Designing a minibinder against an Eco29kI family endonuclease

The target is a bacterial restriction endonuclease of the Eco29kI family. The site combines residues near its N-terminus, a largely hydrophobic helix, and a loop carrying basic side chains.

Target sequence: MTKVYDPLDYENLARSVVTALLESASTAFPPTEKFSGSGVYALYYTGTLPFYSHISSSNLDKPIYVGKAVPTGTRKGSRRGDSESSAELYRRLHDHAKSIEQVENLDLVEFQTRYLVVMPVWITLAERFLIGHFRPVWNTVIDGFGNHPPGSGRRDMRRPRWDIVHPGRSWAMKLQAAETAKEIVRLIDTQT

Starting binder, 64 residues with two main helices: MTKKEELLKIFEKVIEEYGEERDEALYMKAHAGEDEREAYQEEADLYFQLALTLAKLYALVEAR

A model of the two together, with the target as the first chain:
């Protein structure tokens, strides 16, 4: 049966995003030079934690996390600076760096990143394609890294798995843990 | 399900997520001081336009 090429089919859309990301230069995490735009990113772990040994590599071929930064409204910076709304990806990466700095068993020098500035309509789709392709352990097994502190009064929320394995974020340490770190680490070994 | 059907399901989920982002921005607008209301409205309008754009792409993919 003759296959009809369609650039909008699933495999071609996903390959396009994966290729574009992998062709982007990796940089130190977080990036030191401020830049404009919204888009997607991958974090890569190069450290020595035993339960990440299968993904830790200087080749940067298996990200530990994939995420996105979507556009915000053009807030003129009535509280801050005028250009703050145009650096969503840069700010998101720096927010993640702050999360990593709070925990004892991770170090920023053990991470690198790749990112793409992406047209807004594609950002969420691109993230989904990257997660589907790479299945990063922080997206699929130990989630919660990208969470923000819960709003008021939600004390029945559970501590994210990420904060159980990587304790230190003060807002998360206030939440009840439903699992042990040992149980979660075992899932990494069996699911990766 | 086929790969086309899988892609269309992903589009549906993303369109829903854009709608949720729009609704969140409108919620924030309702609780914002006057100096922030327009920015939240702009954010809501952005997500509405993104949902409409993706819905058009959905229809194009579905028809093929």

Nothing here is measured: all structures and effects on binding are computed predictions. Each variant changes the working design, the best binder so far, and is compared with it.

1. Problem: Binder Arg64 forms a salt bridge with target Asp6 and rests against Leu8. Is R64Q likely to gain or lose affinity? Solution: It is predicted to lose affinity. The variant cannot be placed reliably on the target, but a neutral glutamine would presumably forfeit the charge pair.

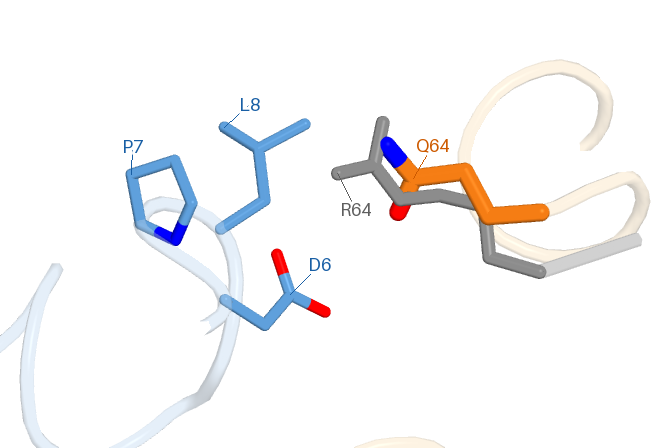
R64Q near target Asp6, Pro7 and Leu8, with the old side chain gray, the new one orange and target residues blue. These views use one predicted model apiece and draw its polar contacts as dashes; the discussion ignores those that don't recur across predictions.

2. Problem: Tyr47, in the binder's second helix, only grazes target Val70 and Pro71. Is Y47L worth synthesizing for tighter binding? Solution: No, it is expected to bind worse. No dependable bound structure emerges, and tyrosine's faint contacts do not explain the loss.

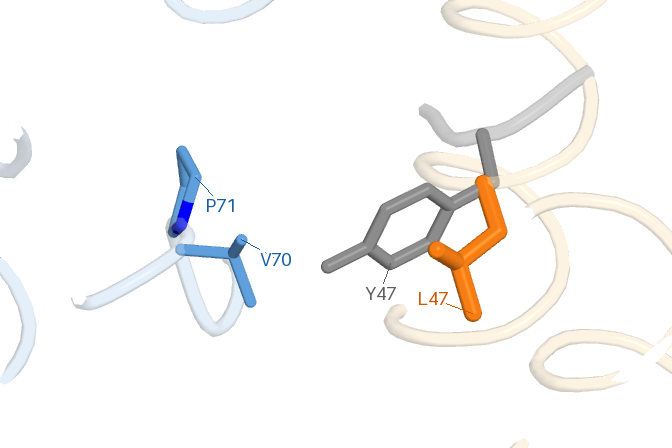
Y47L beside target Val70 and Pro71.

3. Problem: Binder loop residue Glu36 pairs with target Arg79. True or false: E36W would boost affinity. Solution: False; predicted affinity stays about level, and Glu36 remains. Tryptophan lies against target Arg75, and binder Asp35 gains a backbone hydrogen bond to target Lys76. These gains may offset losing the salt bridge and a hydrogen bond from binder Glu42 to target Thr74.

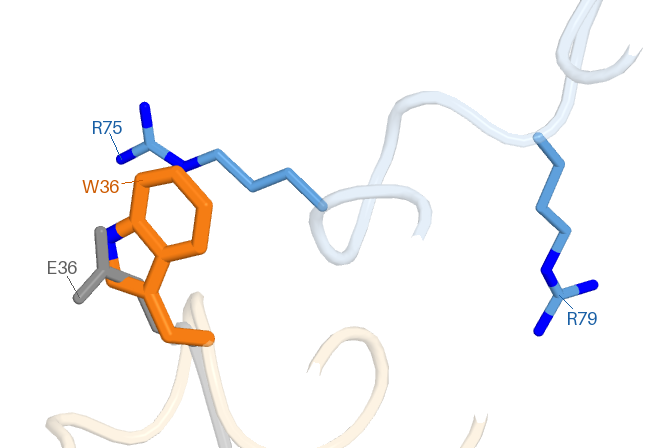
E36W with target Arg75 and Arg79.

4. Problem: Ile10, in the binder's first helix, touches target Tyr10. Is I10L an upgrade or a downgrade? Solution: A predicted upgrade, which becomes the working design. Leucine reaches target Leu125, Arg128 and Phe129, while binder Glu6 takes up contact with target Tyr10. Branching farther from the backbone may help it meet the target helix in this setting.

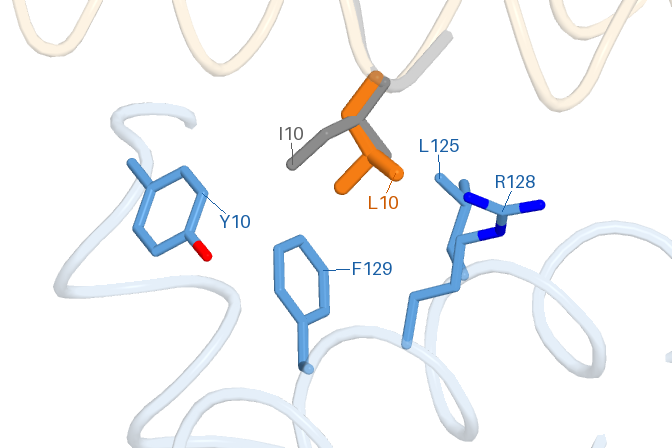
I10L among target Tyr10, Leu125, Arg128 and Phe129.

5. Problem: Lys13, in the binder's first helix, scarcely reaches target Arg128. What is the call on K13E: keep, cut or indifferent? Solution: Keep; modelled binding improves. Glu13 forms a salt bridge with that arginine, probably turning repulsion into attraction. Binder Val14 also gains contact with target Arg128, and binder Glu17 pairs with target Lys68.

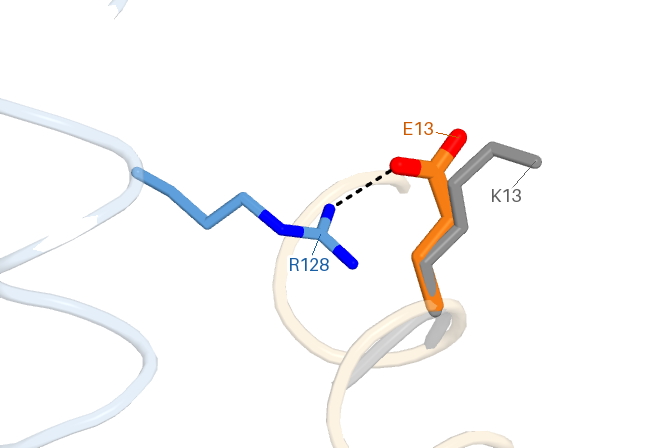
K13E next to target Arg128.

6. Problem: Leu46, in the binder's second helix, sits against target Pro71. Is L46E likely to gain or lose affinity? Solution: A large loss is predicted. Glutamate merely brushes target Thr74, and binder Val14 loses contact with target Arg128. A carboxylate is probably costly to place where a nonpolar side chain meets this loop.

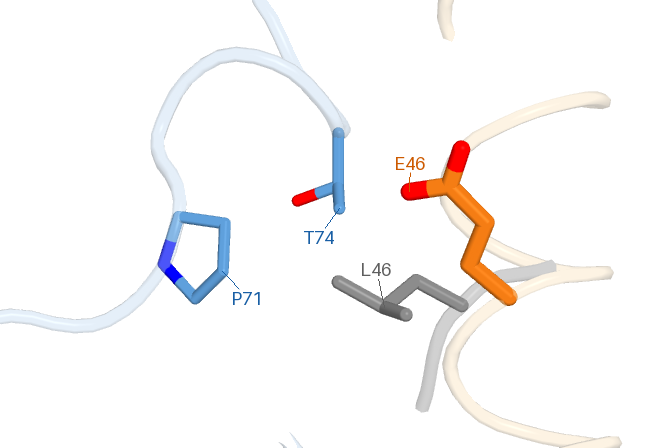
L46E near target Pro71 and Thr74.

7. Problem: Leu7, in the binder's first helix, nestles among target Asp9, Tyr10, Leu13 and Phe129, while binder Arg64 pairs with target Asp6. Is L7Y/R64Y worth making? Solution: No, predicted binding is far worse, with no trustworthy placement. Tyrosine may crowd the hydrophobic cluster, and it cannot supply arginine's charge; either change could be responsible.

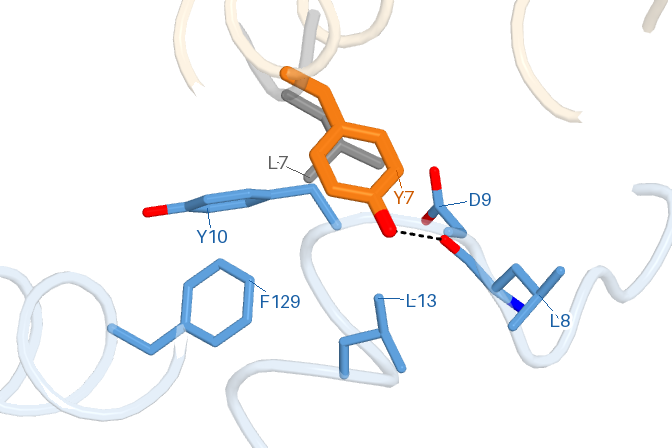
L7Y among target Leu8, Asp9, Tyr10, Leu13 and Phe129.

8. Problem: Binder Leu7 and Leu10 both touch target Phe129, binder Glu17 bridges target Lys68 and Arg128, and binder Leu60 skims target Leu8. True or false: L7A/L10F/E17R/L60M would raise affinity. Solution: False; computed affinity falls sharply, and the bound arrangement is uncertain. Disturbed hydrophobic packing and an arginine facing positive charges are plausible causes, though neither is isolated.

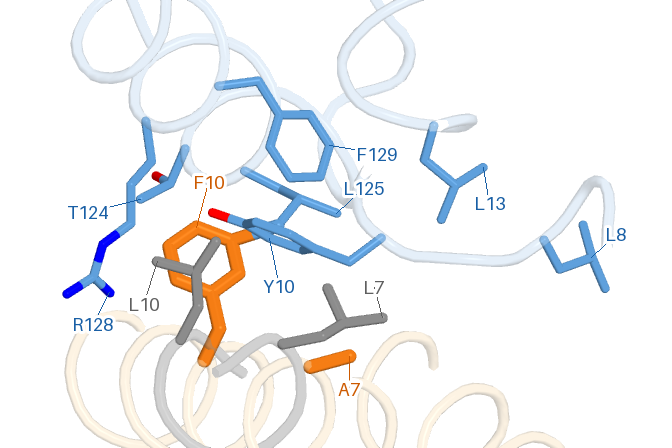
L7A and L10F with target Tyr10, Leu13, Leu125, Arg128 and Phe129.

9. Problem: Binder Ala39 and Glu43 meet target Gly73, with the glutamate hydrogen bonding to its backbone and touching neighbouring Thr72. Binder Asp35 has no stable partner, and Arg64 pairs with target Asp6. Is D35E/A39K/E43I/R64Q an upgrade or a downgrade? Solution: A large predicted downgrade. Ile43 only grazes target Thr72, and the other new residues make no lasting contact. Loosening two separate parts of the interface likely adds up.

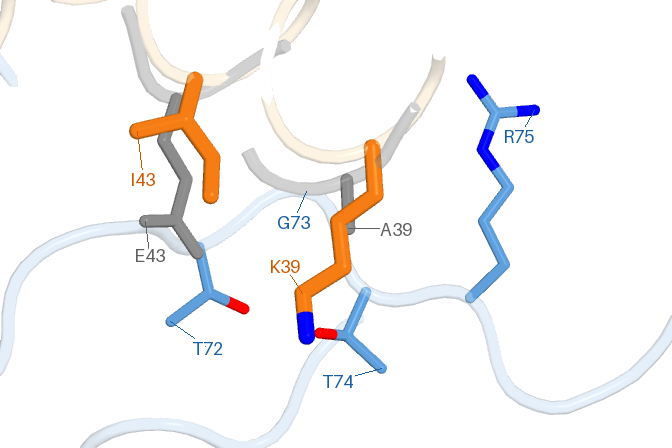
E43I and A39K along target Thr72, Gly73, Thr74 and Arg75.

10. Problem: Binder Glu13 pairs with target Arg128, and binder Leu46 touches target Pro71. For E13D/L46E, is it keep, cut or indifferent? Solution: Cut; modelled binding is much worse. The shorter Asp13 hardly reaches the arginine, and Glu46 lies against target Gly73. L46E fares badly alone, so aspartate's share is unclear.

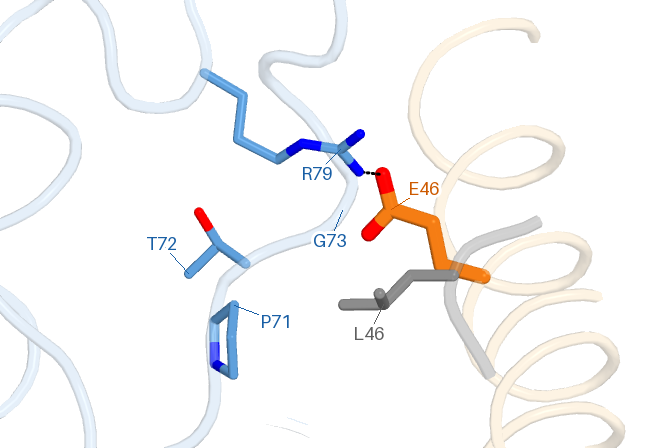
L46E with target Pro71, Thr72, Gly73 and Arg79.

11. Problem: Binder Phe11 and Val14 cover target Leu125, with the valine also touching target Thr124 and Arg128. Binder Leu46 and Arg64 meet target Pro71 and Asp6, respectively. Should F11L/V14I/L46E/R64Q gain or lose affinity? Solution: It is expected to lose a great deal. Leu11 and Ile14 still cover target Leu125, and Glu46 hydrogen bonds to target Thr74, but the salt bridges to target Asp6 and Lys68 disappear. L46E and R64Q, each unfavorable alone, could account for the result.

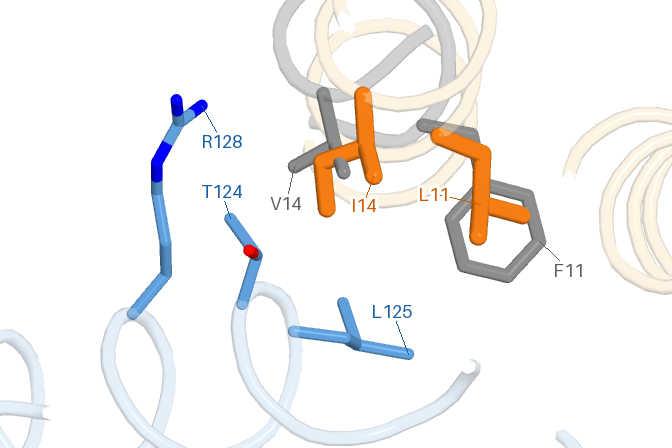
V14I and F11L facing target Thr124, Leu125 and Arg128.

12. Problem: Binder Lys3 and Glu6 lie by target Tyr10, while binder Tyr18 and Glu43 hydrogen bond to the target backbone at Val121 and Gly73, respectively. Is K3M/E6M/Y18G/E43N worth synthesizing? Solution: No, it is predicted to bind far worse, and its contacts cannot be read with confidence. Glycine removes a large side chain and may weaken the first helix, but the other changes could contribute too.

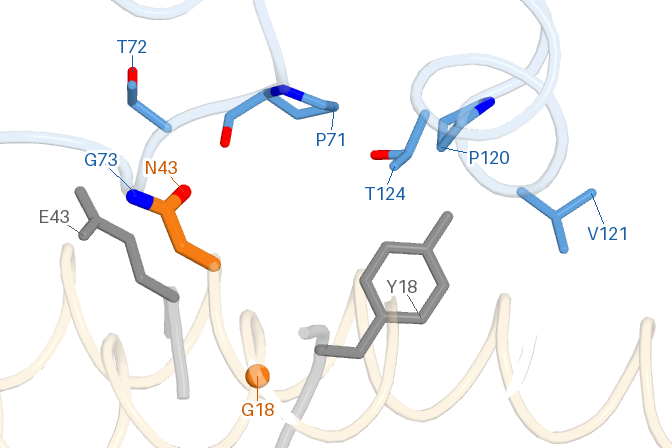
Y18G and E43N, laid onto the working design's pose, near target Thr72, Gly73, Val121 and Thr124.

13. Problem: Binder Leu10 touches target Leu125, Arg128 and Phe129, and Leu50, in the binder's second helix, covers target Pro120 and Val121. True or false: L10I/L50F would boost affinity. Solution: True, predicted affinity rises, and both changes carry forward. Ile10 meets target Tyr10 and Arg128, while Phe50 keeps leucine's partners. Elsewhere, contacts form with target Arg75 and Leu8, while binder Leu46 and Leu54 leave target Pro71 and Leu125. The aromatic ring may cover its patch better, given that leucine is preferred at position 10 in variant 4, but L50F is never tried alone.

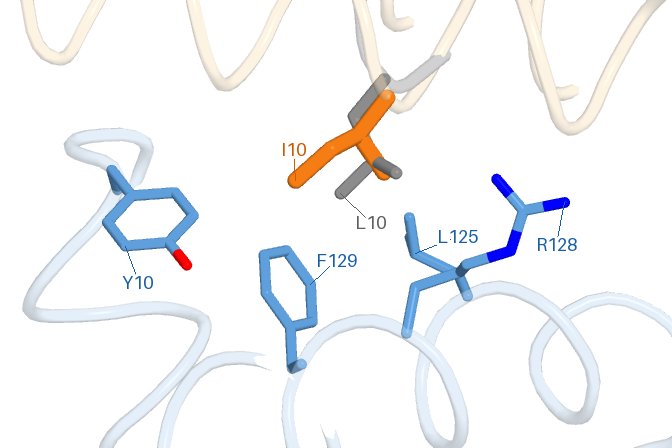
L10I among target Tyr10, Leu125, Arg128 and Phe129.

14. Problem: Binder Glu13 and Arg64 pair with target Arg128 and Asp6. Binder Val14 rests on target Thr124 and Leu125, and binder Thr53 on target Val121. Is E13D/V14G/T53I/R64Q an upgrade or a downgrade? Solution: A steep predicted downgrade. Asp13 keeps its salt bridge and Ile53 its packing, but Gly14 and Gln64 hardly contact the target. A gap at position 14, a more flexible helix and the missing charge pair may all contribute.

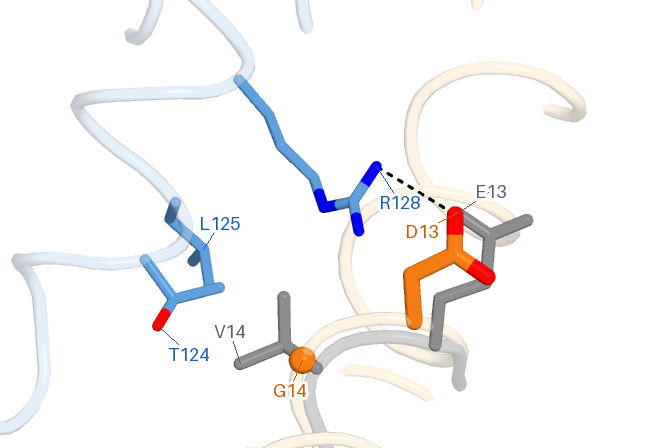
V14G and E13D facing target Thr124, Leu125 and Arg128.

15. Problem: Binder Glu6 and Glu24 currently lack stable partners. Binder Tyr18 hydrogen bonds to target Val121 and touches Thr124, while binder Leu57 meets target Trp122. What is the call on E6Y/Y18L/E24K/L57Y: keep, cut or indifferent? Solution: Keep; computed binding improves. Tyr6 settles against target Tyr10, Tyr57 spans target Leu8 and Trp122, and binder Lys3 pairs with target Glu11. Leu18 gives up the hydrogen bond, and Lys24 has no regular partner. Added aromatic packing may outweigh the losses, though no single change can claim the credit.

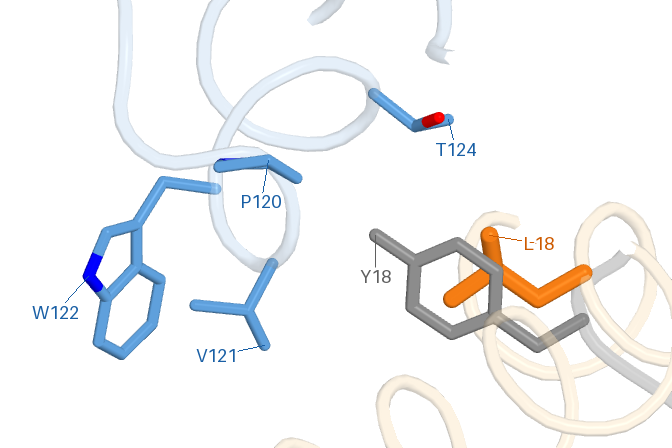
Y18L near target Pro120, Val121, Trp122 and Thr124.

Variant 15 is the best overall, predicted to bind far better than the start and with a confidently modelled interface. It carries E6Y/K13E/Y18L/E24K/L50F/L57Y, with position 10 back to isoleucine.

Final sequence: MTKKEYLLKIFEEVIEELGEERDKALYMKAHAGEDEREAYQEEADLYFQFALTLAKYYALVEAR

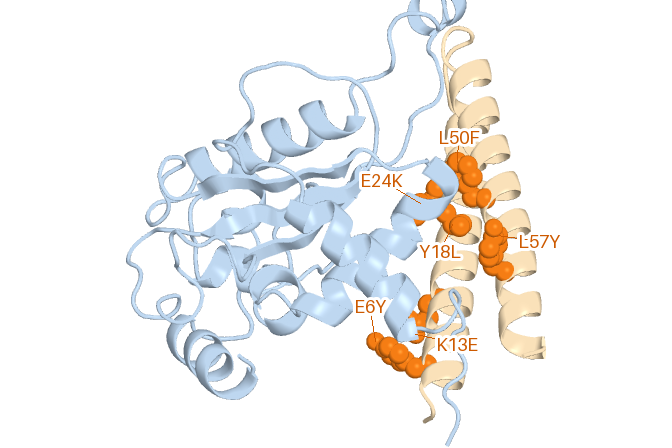
The final complex, with the target pale blue, the binder pale orange and side chains that differ from the start as orange spheres.

The predictions favor a hydrophobic face flanked by complementary charges. On the binder's first helix, aliphatic side chains at 7, 10 and 14 and aromatics at 6 and 11 cover target Tyr10, Leu13, Leu125 and Phe129. On the second, aromatics at 50 and 57 cover target Pro120, Val121, Trp122 and Leu8, although the added rings are supported only in combination with other changes.

Around that face, they favor glutamates at binder positions 13 and 17 for target Arg128 and Lys68, and arginine at 64 for target Asp6. A small binder Ala39 and a hydrogen-bonding Glu43 appear to suit the target loop at Gly73. They disfavor glutamate at 46, leucine at 47 and glutamine at 64. With less certainty, they also argue against resizing binder Leu7, reversing the charge at 17, or putting glycine in the first helix.